# Side-chain requirements of a nanobody designed against an Imm74 family immunity protein

The target was an Imm74 family immunity protein from unclassified Sorangiineae, or possibly one domain of it.

Target sequence: MSTIRVVEVTRGHIRVQVGDRSLTIQGEGHLPAPGSPGYLIYANSIRAWDPPHQSDALDLAQKKDILTGVLRHFDAKGTHYTVEGEPT

Starting nanobody (VHH): QVQLVESGGGLVQAGGSLRLSCAASGFTFSSYAMGWYRQAPGKEREFVAAILIFLGITYYADSVKGRFTISRDNAKNTVYLQMNSLKPEDTAVYYCAVGRMTSGLAPEYFRYWGQGTQVTVSS

Predicted complex (target, then binder):
Amino acid sequence: MSTIRVVEVTRGHIRVQVGDRSLTIQGEGHLPAPGSPGYLIYANSIRAWDPPHQSDALDLAQKKDILTGVLRHFDAKGTHYTVEGEPT
Amino acid sequence: QVQLVESGGGLVQAGGSLRLSCAASGFTFSSYAMGWYRQAPGKEREFVAAILIFLGITYYADSVKGRFTISRDNAKNTVYLQMNSLKPEDTAVYYCAVGRMTSGLAPEYFRYWGQGTQVTVSS
């Protein structure tokens, strides 16, 4: 079983490593404020592996596992998040 | 129109169990959290438990962790709260709520609320 590892979080994306493949998820970092979404994660951006593996299969179950791993990472760091959309 | 209907409240002795249900209707959703909040007389509404519907990830208040379990039946659009080892301090009106899928579980993130169901735990 490949471990899901968050290797980078920037204001605009999350980079994830799964075995020897990586994937980039789009996001938006928001400043803390009442009602702030925190880090906004665009779940429908989980579409394909980063090059050179962009043609490899990425099914819904894998996308859900990746998203779950990202959320566990944010929970462990104490980072507030909001998920927009769903993996398709 | 979104409707949330709670059921399963009642009177129970300390150490007993109750199961609350929250039936949801009137929405088509892809990214929601459903949760339970409670309010005792003279106190602020406090978070109890939540589930991220799409992923099944759960969160609990420290005061109920290990005693309460939140779950979902996707076919019935219903969320359950199994409450075990009940204490008099658990006495409150329990509210079901629906909102965005977010780690910020403050009440302002939840747009739709049920009417509440009374849970009374006697010693």

Residues are numbered sequentially along each chain, without an antibody numbering scheme. Every structure, and every gain, loss or lack of change in binding, was computed rather than measured.

The site comprised a target helix running through K64–D75, a strand at Y81–V83 and nearby loops. The nanobody's CDR2 residues F54, L55, I57 and Y59 lay against the helix, while CDR3 residues M101–S103 hydrogen-bonded along the strand. In CDR1, S30 reached target E86. Each round was built on, and compared with, the best design so far, called the baseline.

## 1. R100Q

With R100Q included, the binder was predicted to track the baseline closely. In CDR3, R100 had rested on target T82 and formed a salt bridge with target E84. Glutamine kept the former contact and hydrogen-bonded to E84, suggesting that the charge was dispensable. The substitution was not retained.

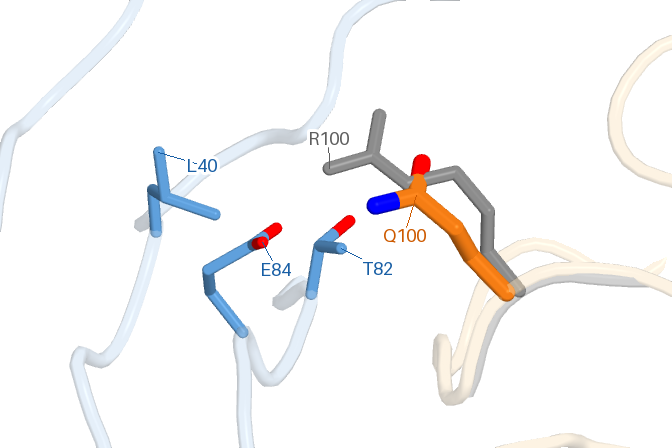
R100Q beside target L40, T82 and E84, with the old side chain gray, the new one orange and target residues blue. The close-ups each come from a single predicted structure, whose polar contacts are dashed; the text counts only contacts that most of the models share.

## 2. S30A/S31A/S103A

As a result of S30A/S31A/S103A, predicted affinity fell. Binder S30 had hydrogen-bonded to target E86, S31 had grazed it, and S103 had bonded to the backbone of target Y81. Alanine lacks serine's hydroxyl, which may explain the decline, but the variant could not be placed reliably and no single position could be blamed. The baseline stood.

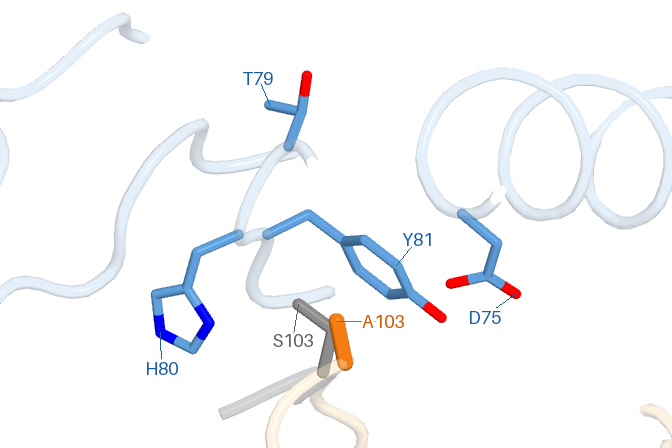
S103A near target D75, T79, H80 and Y81.

## 3. S30N/I57D/S103E

The S30N/I57D/S103E variant was predicted to bind far worse and was discarded. Its position on the target was uncertain. Binder I57 had lain against target T68 and L71, a largely nonpolar patch probably ill suited to aspartate, and glutamate may have crowded the strand at position 103. Neither effect was separable from that of S30N.

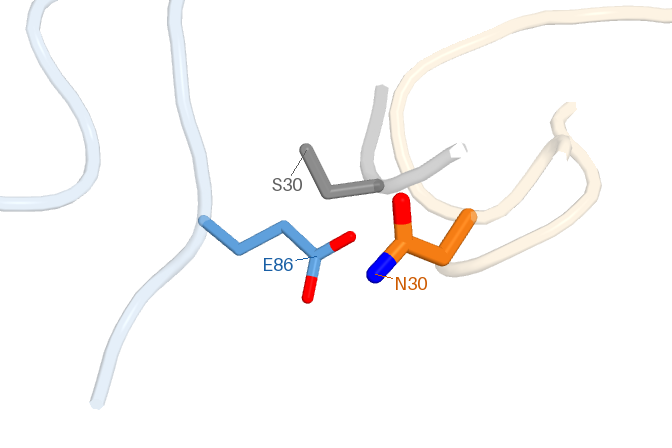
S30N near target E86, with the variant laid onto the earlier design's pose.

## 4. S30K

S30K made the binder a better one in the predictions and entered the baseline. The serine's hydrogen bond to target E86 gave way to lysine lying against that glutamate. A long, positive side chain plausibly suited this acidic neighbor, although no salt bridge appeared in this model.

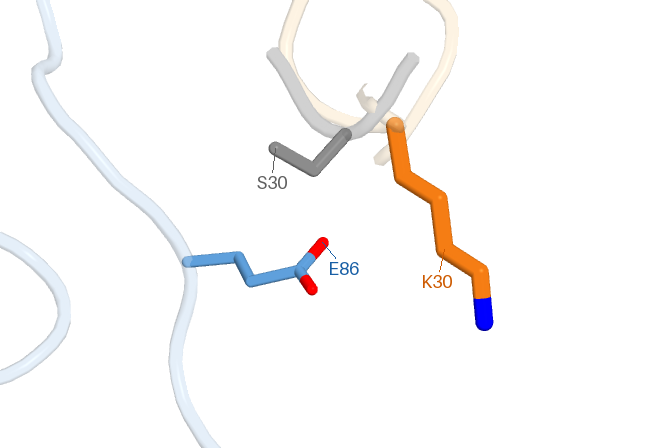
S30K beside target E86.

## 5. G104Y

Applied to this binder, G104Y yielded a much tighter predicted complex and was carried forward. The CDR3 glycine had offered a backbone hydrogen bond to target H80. Tyrosine instead settled against target P37, G38 and H80, probably covering a surface that glycine had left bare.

Elsewhere in the binder, S103 gained a backbone hydrogen bond to H80, Y109 left H80 and bonded to the backbone of target G35, and K30 formed a salt bridge with E86.

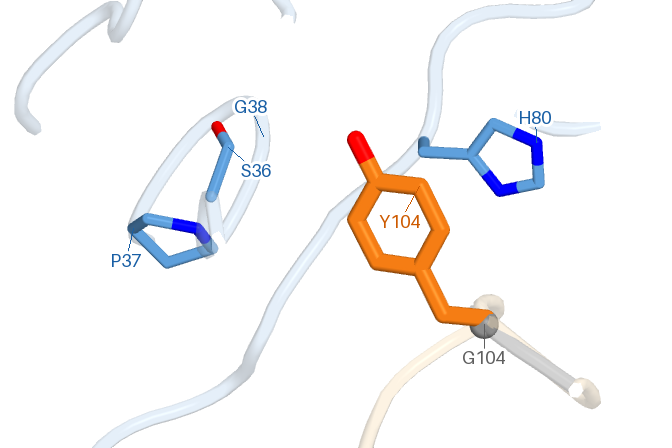
G104Y among target S36, P37, G38 and H80.

## 6. S103Y

What S103Y did to predicted binding was to reduce it sharply, so serine stayed. Tyrosine still touched target H80 and Y81 but lost the serine's hydrogen bonds to both, including the backbone pairing. The binder's K30 salt bridge also disappeared, as did the contacts of L52 with target Y81 and L55 with target L71. The ring probably pushed the binder out of its close fit.

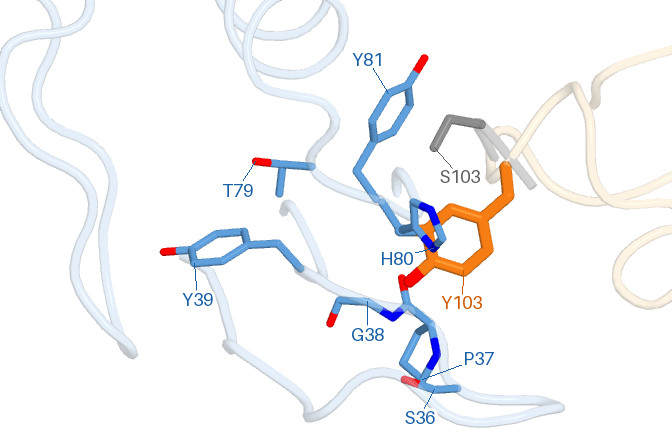
S103Y near target P37, T79, H80 and Y81.

## 7. M101N/T102S/A106G

With M101N/T102S/A106G in CDR3, the binder was expected to outbind the baseline, and all three substitutions were adopted. N101 preserved the backbone pairing with target V83, while S102 retained the threonine's hydrogen bonds to target T82 and the Y81 backbone. Position 106 made no lasting target contact before or after. The binder's R100–E84 salt bridge and Y109–G35 hydrogen bond were lost. These contacts did not explain the gain, and no individual substitution could be credited.

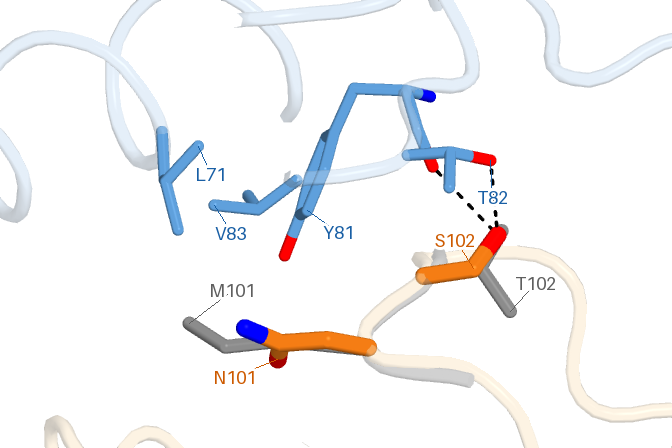
M101N and T102S near target L71, Y81, T82 and V83.

## 8. Y59D/S103K/Y104W

Following Y59D/S103K/Y104W, much predicted affinity was lost, and the baseline was kept. Binder Y59 had hydrogen-bonded to target D75 and Y81, whereas aspartate made no stable contact. K103 gained a salt bridge with D75 but gave up the hydrogen bonds to H80 and Y81, and W104 did not hold the tyrosine's place on the target loop. The new ion pair apparently could not offset these combined losses.

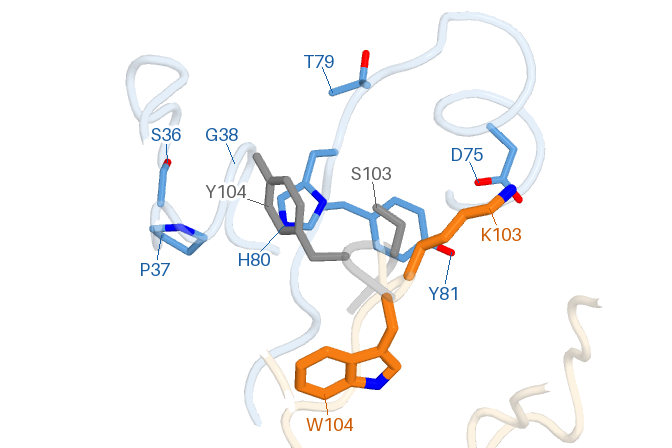
S103K and Y104W near target P37, G38, D75, H80 and Y81.

## 9. A33Q

The A33Q variant was predicted to bind about as well and was not retained. Neither residue at this CDR1 position engaged the target consistently. Binder R100 regained its salt bridge, while L52 lost contact with target Y81 and F54 with target E86, to little net effect.

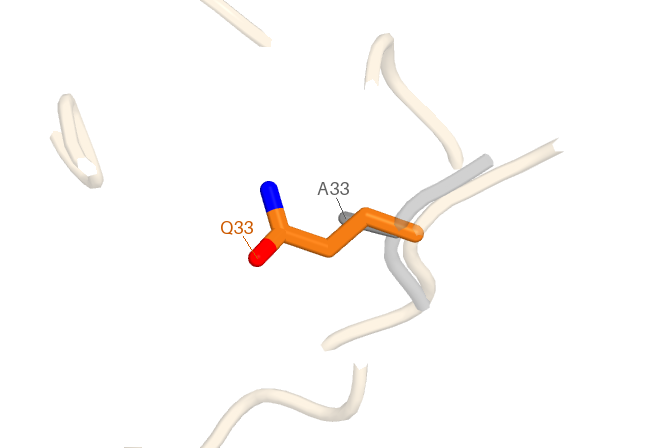
A33Q, with no target residue close enough to be drawn.

## 10. L52N

L52N weakened computed binding, and leucine was kept. This CDR2 residue had leaned on target Y81, from which asparagine disengaged. Binder S31 also lost a hydrogen bond to target E86, although the R100 salt bridge returned. A nonpolar side chain probably suited the aromatic neighbor better, but the same leucine contact had lapsed without evident cost in round 9.

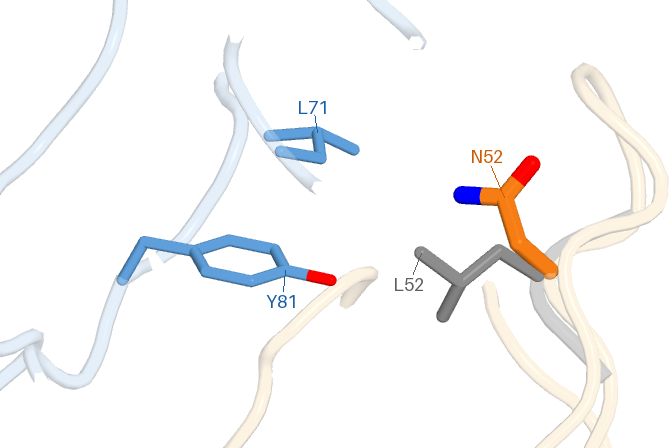
L52N near target L71 and Y81.

## 11. L55E/Y59D/S102G

Introduced together, L55E/Y59D/S102G gave a much looser predicted binder, which was set aside. No dependable arrangement of the complex emerged. The substitutions put a charge where binder L55 had met target K64 and L67, replaced the partner of target D75 with a like-charged residue, and removed the hydroxyl at position 102. Any of these could have contributed.

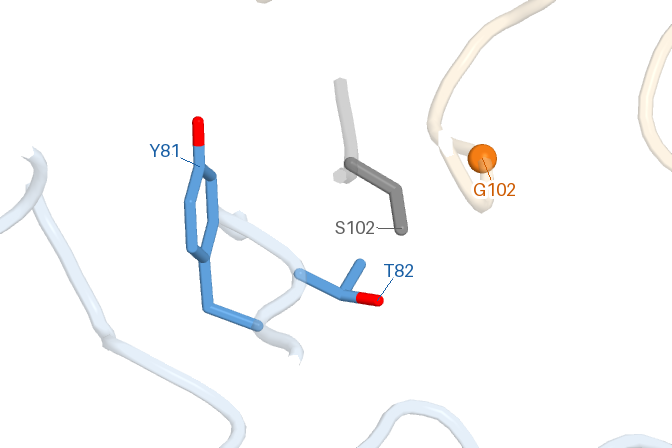
S102G near target Y81 and T82, with the variant laid onto the earlier design's pose.

## 12. K30S/N101R/S103G

The effect of K30S/N101R/S103G was a large reduction in predicted binding, leaving the baseline unchanged. Binder S30 only brushed target E86, where lysine had formed a salt bridge. R101 and G103 lost their backbone pairing with target V83 and Y81, and the intervening S102 lost its hydrogen bond to T82. CDR3 appeared to have loosened from the strand.

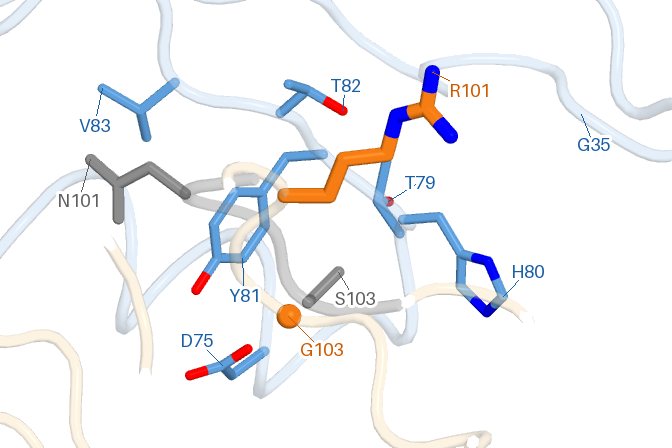
S103G and N101R near target H80, Y81, T82 and V83.

## 13. S102Y

With S102Y present, the binder was predicted to underperform the baseline severely, and the substitution was dropped. Serine, like threonine before it, had placed a small hydroxyl-bearing side chain against target T82 and the Y81 backbone. Tyrosine carries its hydroxyl much farther out and probably did not fit, although the modelled complex was too uncertain to show this.

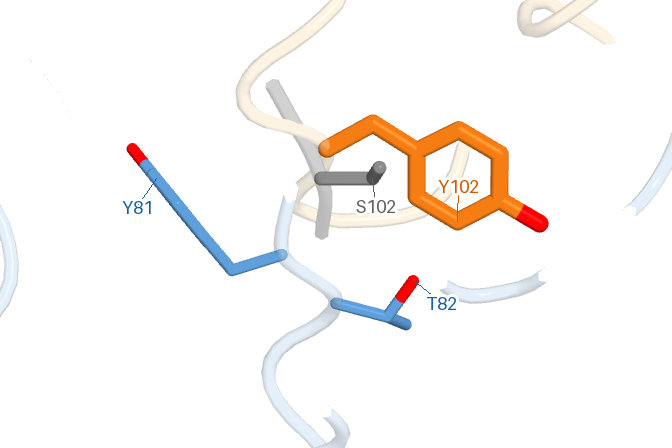
S102Y beside target Y81 and T82.

## 14. S102F

Through S102F, predicted affinity dropped steeply, and serine again remained. Phenylalanine touched target T82 but lost the hydrogen bonds to it and to Y81, while binder S103 lost its backbone bond to target H80. A restored R100 salt bridge and a new bond from binder Y104 to the target G38 backbone did not compensate. Both aromatic variants thus suggested a need for a small hydrogen-bonding residue here.

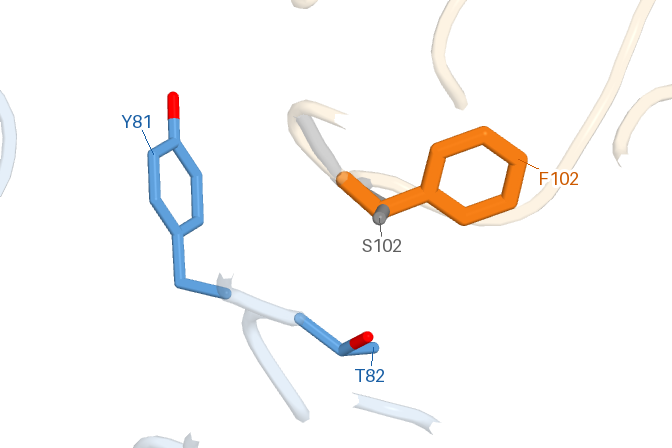
S102F beside target Y81 and T82.

## 15. I57R

The I57R variant was computed to bind about as well as the baseline and was not adopted. Arginine kept the isoleucine's contact with target L71, lost that with T68, and formed a salt bridge with D75. It also lay against the like-charged target R72, so attraction and repulsion may have roughly cancelled.

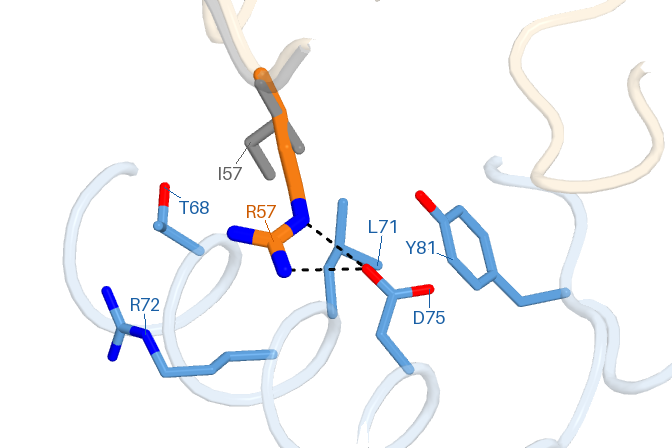
I57R among target T68, L71, R72 and D75.

## 16. K30S/A33N/N101R

K30S/A33N/N101R made the binder worse in the predictions and was not kept. Binder R101 maintained the pairing with target V83, hydrogen-bonded to the G85 backbone and formed a salt bridge with E86. However, binder S30 and S31 largely released E86, L52 left target Y81, and N33 made no persistent contact. The decline was milder than in round 12, which shared K30S/N101R. This suggested a cost for S103G there, although A33N also differed.

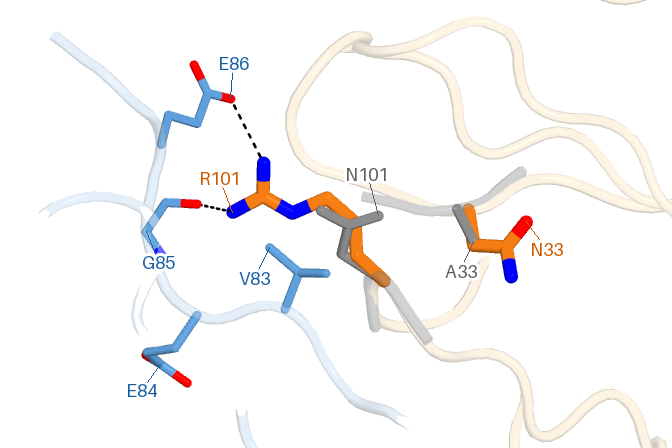
N101R and A33N, with target V83, E84, G85 and E86.

## The resulting design

The best design was that of round 7, carrying S30K/M101N/T102S/G104Y/A106G. It was predicted to bind far better than the starting nanobody, and its interface was modelled with confidence.

Final sequence: QVQLVESGGGLVQAGGSLRLSCAASGFTFKSYAMGWYRQAPGKEREFVAAILIFLGITYYADSVKGRFTISRDNAKNTVYLQMNSLKPEDTAVYYCAVGRNSSYLGPEYFRYWGQGTQVTVSS

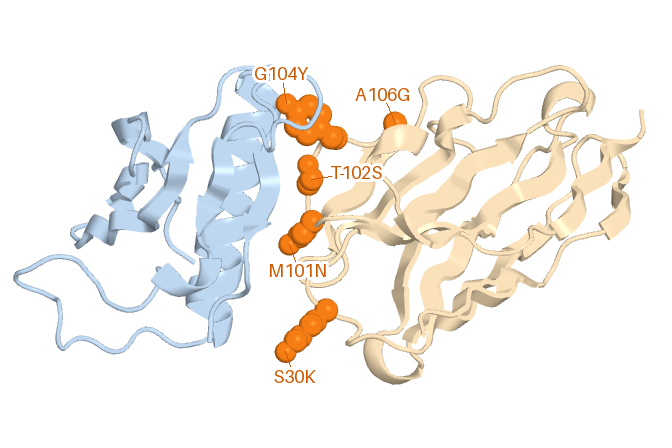
The final complex, with the target pale blue, the binder pale orange and side chains that differ from the start as orange spheres.

## What the predictions favored

The predictions favored close pairing of binder residues 101–103 with the target from H80 to V83, using small hydroxyl-bearing side chains at 102 and 103. Tyrosine at binder position 104, covering target P37, G38 and H80, gave the largest predicted gain, and lysine at 30 suited target E86.

In CDR2, the best design kept nonpolar L52 against target Y81, nonpolar F54, L55 and I57 along the helix, and Y59 bonded to target D75 and Y81. Binder positions 33, 57 and 100 tolerated A33Q, I57R and R100Q, respectively.

The clearest things to avoid were aromatic side chains at 102 or 103, followed by asparagine at 52. Acidic residues at 55, 57 and 59 appeared only in strongly disfavored combinations, so their individual costs remained unknown. No new salt bridge rescued predicted binding once the hydrogen bonds along the target strand were lost.